# Designing a nanobody against a HepT family RNase toxin

The target is a bacterial HepT family RNase toxin from a type VII toxin-antitoxin system.

Target sequence: MKRVLLNKIESIERCVKRIDDIYEGDIEKLNDYLYQDAIVLNIQRACQQSIDLSMYLCSKLGLGIPKDSRDSFRLLKSKGILTENTSNLMEKMVGFRNVVIHEYQDVELEVIKFIVKKGSKDFLTYTREILSYLKNLEEKEN

Starting nanobody, numbered sequentially along the chain: DVQLVESGGGLVQPGGSLRLSCAASESIFKSKGMAWYRQGPGEQRELVAVIFSGGSTDYADSVKGRFTISRDNAKNMVYLLMSNLRPEDTAVYYCNRGSNGPWGQGTQVTVSS

All structures and binding changes here come from computational prediction, not measurement.

## Design 1

Binder Y59, in CDR2, hydrogen-bonds through its backbone to target R45. True or false: relative to the starting design, Y59I would favor binding.

Prediction: True, and this design becomes the current lead. I59 keeps the backbone bond, so the tyrosine ring appears dispensable. The contacts do not explain the gain.

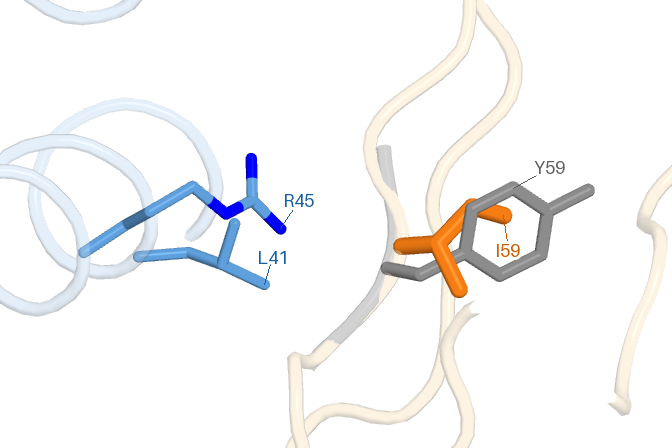
Y59I beside target L41 and R45, with the old side chain gray, the new one orange and target residues blue. Throughout, dashed lines are the polar contacts of just the one model drawn; only those that persist from model to model count as bonds in the text.

## Design 2

Binder G101, in CDR3, has no steady contact with the target. Is G101Q harmful or helpful to the complex?

Prediction: Very harmful. Q101 only grazes target Y33. Binder K32 loses its packing against target D32, and polar contacts with target R18 and R45 rearrange. The mutation may act indirectly, by shifting the loops.

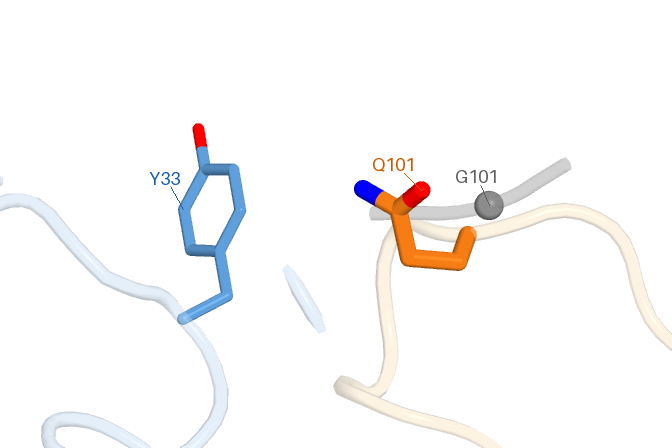
G101Q with target Y33.

## Design 3

In CDR1, binder K32 forms a salt bridge with target D32 and lies against target L34, which binder M34 grazes. In CDR3, N100 rests on target Y33 and G101 has no steady partner. With K32Q, M34L, N100K and G101Q, does the binder hold the target less or more avidly than the current lead?

Prediction: More avidly, and all four mutations carry forward. Q32 hydrogen-bonds to target D32 and meets target Y35, while binder L34 remains marginal. The longer K100 keeps target Y33, reaches Q105, and hydrogen-bonds to Q36 and the V107 backbone. Q101 also settles against target Y33.

The broader CDR3 contact may explain the gain, though no single mutation can take credit. G101Q, costly alone, is tolerated in this company.

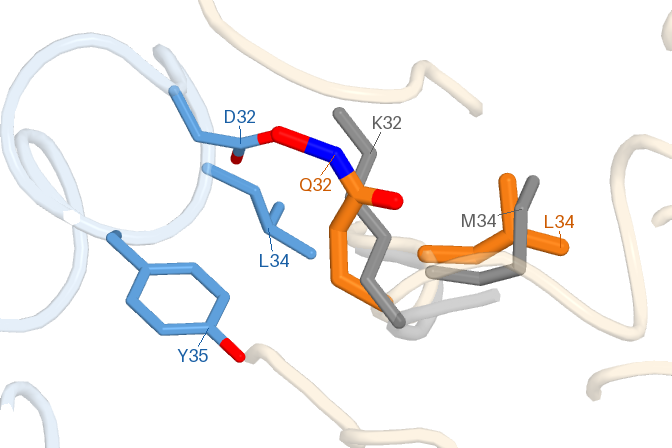
K32Q and M34L with target D32, L34 and Y35.

## Design 4

Binder G98, in CDR3, lightly brushes target Y33, L34 and D37. How would binding shift if the binder took on G98M?

Prediction: It would likely weaken sharply. The binder changes pose, with M98 against target V99 and V111. Binder Q32 loses its packing, and framework Y37 loses its hydrogen bond to target D37. The original arrangement probably has no room for methionine.

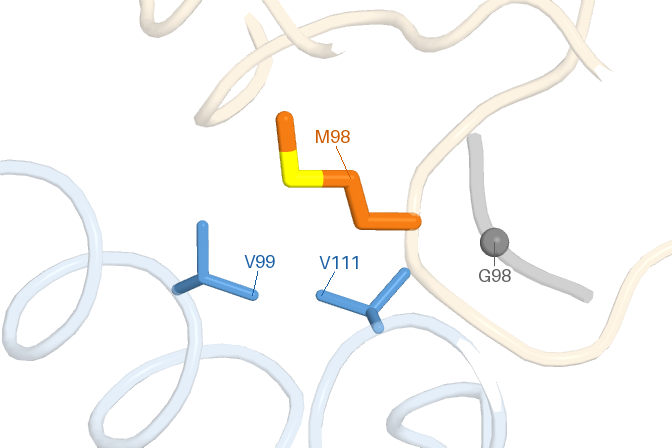
G98M with target V99 and V111, the old binder laid onto the new pose.

## Design 5

Asparagine is a smaller, polar option for the same glycine near target Y33, L34 and D37. True or false: relative to the current lead, G98N would favor binding.

Prediction: False; it would disfavor binding. N98 nestles against target Y33 and L34, but binder I59, K100 and Q101 lose contacts with target R45, V107 and Y33, respectively. Even a modest side chain seems to displace more useful interactions.

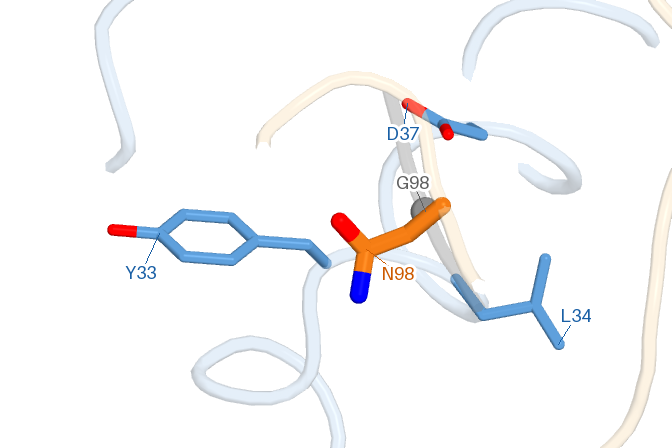
G98N with target Y33, L34 and D37.

## Design 6

Binder T57, in CDR2, makes only glancing contact with target R18. Is T57S harmful or helpful?

Prediction: Neither; it is roughly neutral, and the current lead stands. Serine brushes target R18 just as lightly, suggesting that threonine's methyl group contributes little.

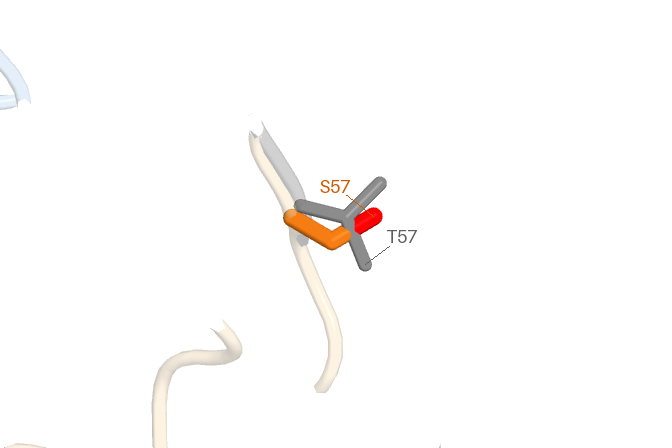
T57S, with no target residue close enough to be drawn.

## Design 7

Binder Q32 touches target D32 and Y35, and F52 in CDR2 covers target L34, Y35 and A38. Binder I59 bonds to target R45, while K100 engages target Y33, Q36, Q105 and V107. Does a variant with Q32D, F52I, I59L and K100Y bind less or more avidly than the current lead?

Prediction: Less avidly. Binder D32 puts a negative charge beside target D32, I52 retains only target Y35, and Y100 only target Q105. L59 preserves the backbone bond. Repulsion and lost packing are both plausible causes, but this design cannot separate them.

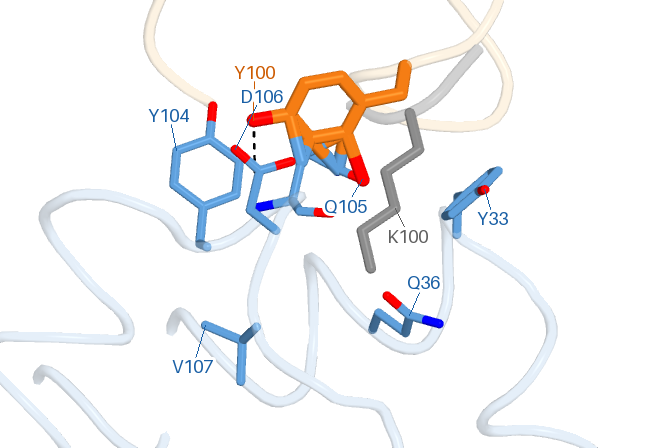
K100Y with target Y33, Q36 and Y104 through V107.

## Design 8

Binder Q32 hydrogen-bonds to target D32 and lies against it and target Y35. How would binding shift with Q32K, which restores the starting residue?

Prediction: It would probably not shift, so Q32 stays. Lysine keeps both packing contacts without a hydrogen bond or salt bridge. Either long side chain seems adequate, which suggests that the gain in design 3 comes from its other mutations.

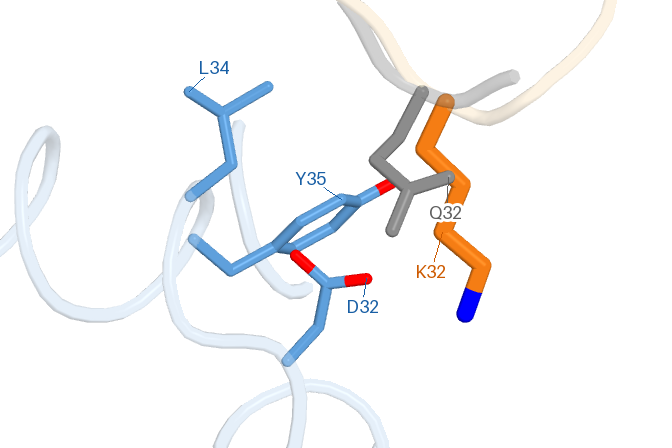
Q32K with target D32, L34 and Y35.

## Design 9

Binder S99, in CDR3, touches target Y104 and hydrogen-bonds to target D37 through its side chain and to D37 and Q105 through its backbone. True or false: relative to the current lead, S99Y would favor binding.

Prediction: True, and this becomes the current lead. Y99 keeps only the backbone bond to target D37 and the contact with Y104. Binder framework Q44 trades a hydrogen bond to the backbone of target H102 for bonds to those of I101 and Y104. Aromatic packing and a better-seated Q44 may outweigh the lost bonds.

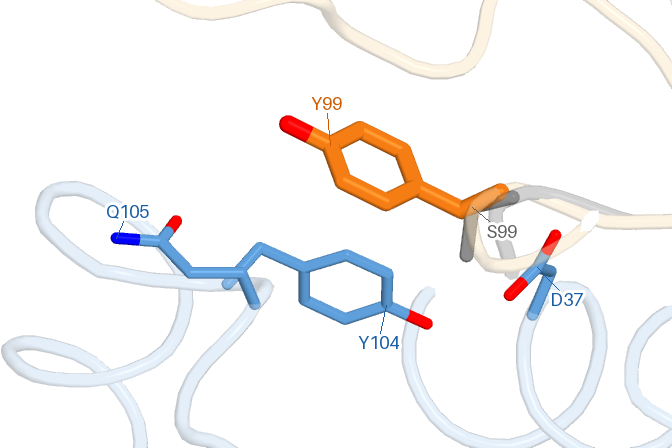
S99Y with target D37, Y104 and Q105.

## Design 10

Binder D58, in CDR2, forms a salt bridge with target R18 and a hydrogen bond with target N42. Is D58G harmful or helpful?

Prediction: Very harmful. The binder can no longer be placed reliably on the target. Glycine removes the carboxylate behind both interactions, so D58 is probably an anchor.

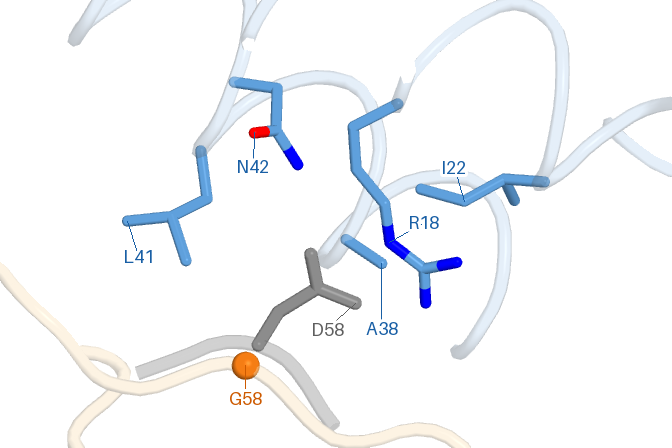
D58G laid onto the earlier pose, with target R18, I22, A38, L41 and N42.

## Design 11

Binder R97, in CDR3, shares a backbone-to-backbone hydrogen bond with target L34. Does the R97Y variant bind less or more avidly than the current lead?

Prediction: About equally avidly, so R97 stays. Y97 merely skims target L34. Neither the bond nor the arginine side chain appears essential.

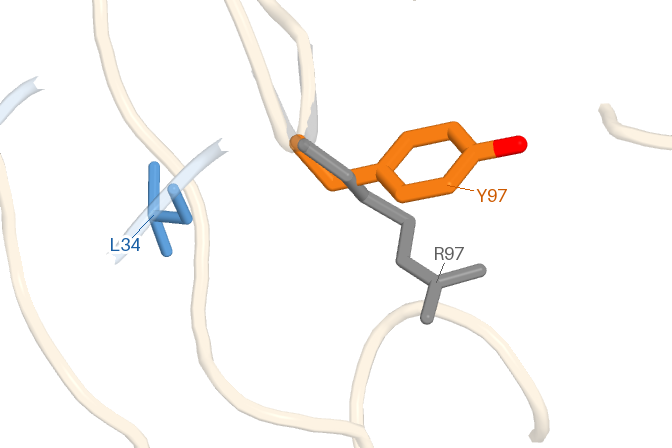
R97Y with target L34.

## Design 12

How would binding shift if binder R97, with its backbone bond to target L34, reversed charge through R97E?

Prediction: It would probably not shift, and the current lead stands. E97 brushes target Y33 and L34. Tolerance of positive, aromatic and negative residues suggests that this side chain matters little to the interface.

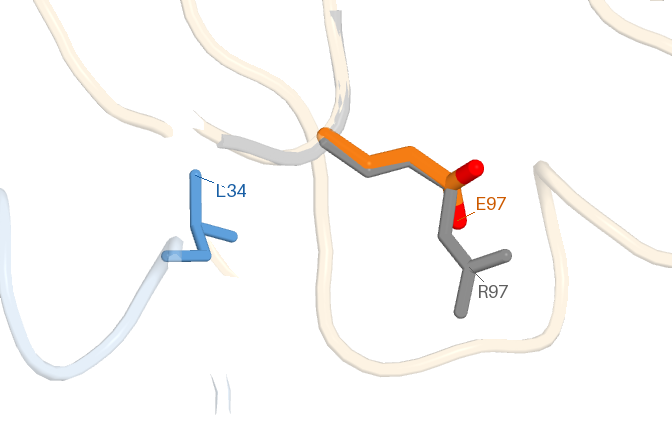
R97E with target L34.

## Design 13

Binder L34, F52, R97 and G98 all border target L34, with F52 also covering target Y35 and A38. True or false: relative to the current lead, combining L34F, F52W, R97Y and G98K would favor binding.

Prediction: False; it would strongly disfavor binding. W52 additionally reaches target I22, F34 and Y97 graze target L34, and K98 finds no steady partner. Binder Q44, S56 and Y99 lose hydrogen bonds to target I101, R18 and D37, respectively. The other results at position 98 make G98K a suspect, but the larger rings at 34 and 52 could contribute.

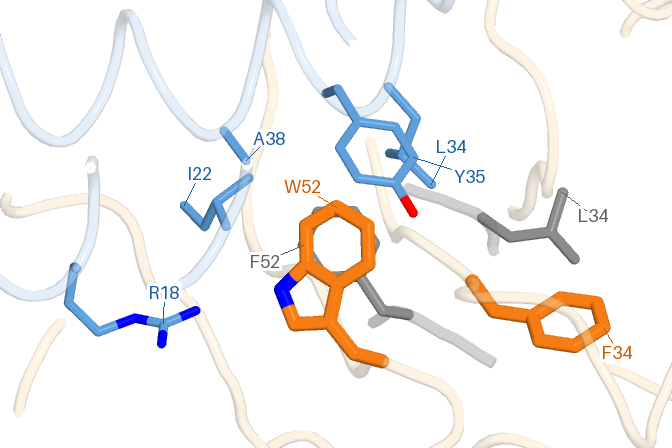
F52W and L34F with target R18, I22, L34, Y35 and A38.

## Design 14

Binder Y99 rests against target Y104 and bonds through its backbone to target D37. Is Y99D harmful or helpful?

Prediction: Very harmful. The backbone bond survives, but the packing disappears, along with both Q44 hydrogen bonds and the bond from K100 to target V107. Aspartate probably suffers both from lacking a ring and from bringing negative charge near target D37.

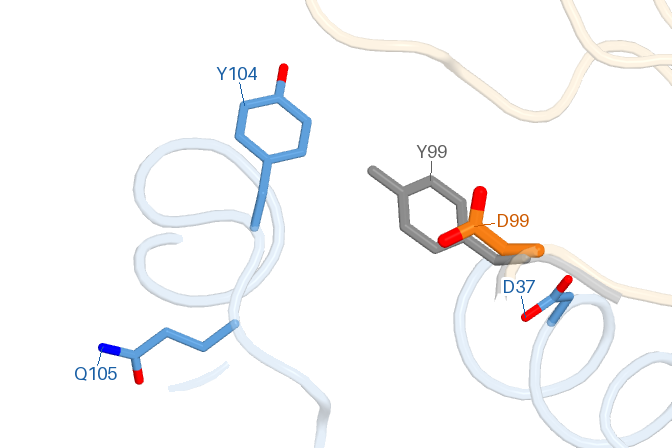
Y99D with target D37, Y104 and Q105.

## Design 15

Binder G98 sits in light contact with target Y33, L34 and D37. Does the G98Y variant bind less or more avidly than the current lead?

Prediction: Far less avidly, with no dependable binding arrangement emerging. Like the other replacements here, tyrosine probably crowds the site or restricts a backbone shape that glycine allows.

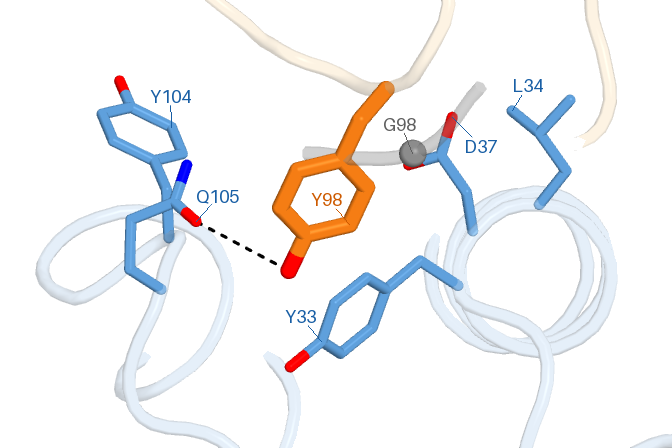
G98Y with target Y33, L34, D37, Y104 and Q105.

## What this target wants

The best overall is design 9, carrying K32Q, M34L, Y59I, S99Y, N100K and G101Q. Its interface is confidently modelled, and its predicted binding is far better than that of the starting design.

Final sequence: DVQLVESGGGLVQPGGSLRLSCAASESIFKSQGLAWYRQGPGEQRELVAVIFSGGSTDIADSVKGRFTISRDNAKNMVYLLMSNLRPEDTAVYYCNRGYKQPWGQGTQVTVSS

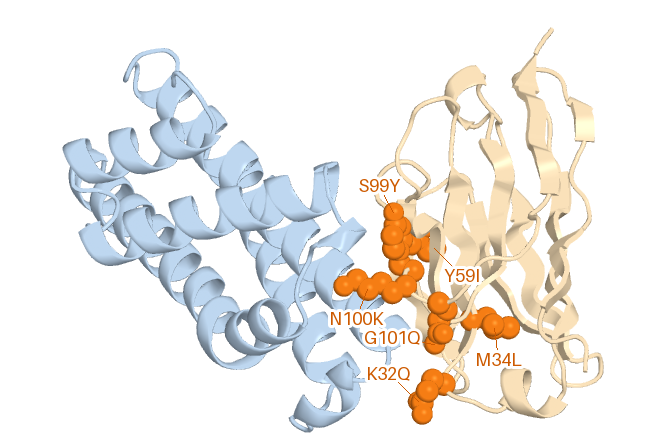
The final complex, with the target pale blue, the binder pale orange and side chains that differ from the start as orange spheres.

The predictions most clearly favor three binder residues: aspartate at 58 for target R18 and N42, glycine at 98 beside target Y33 and L34, and aromatic tyrosine at 99 against target Y104.

With less direct evidence, they favor F52 over the hydrophobic patch of target L34, Y35 and A38, and the long K100 and Q101 together around target Y33. Isoleucine is preferred to tyrosine at binder position 59. In the binder framework, Y37 and L47 meet target D37, Q44 bonds to the target backbone, and D61 pairs with target R45, though none is tested by mutation.

There is latitude at binder positions 57 and 97, and position 32 accepts glutamine or lysine. The predictions argue against any side chain at 98, removing the acid at 58, introducing Q101 alone, and placing aspartate at 99 or, more tentatively, at 32, where the target already presents negative charge.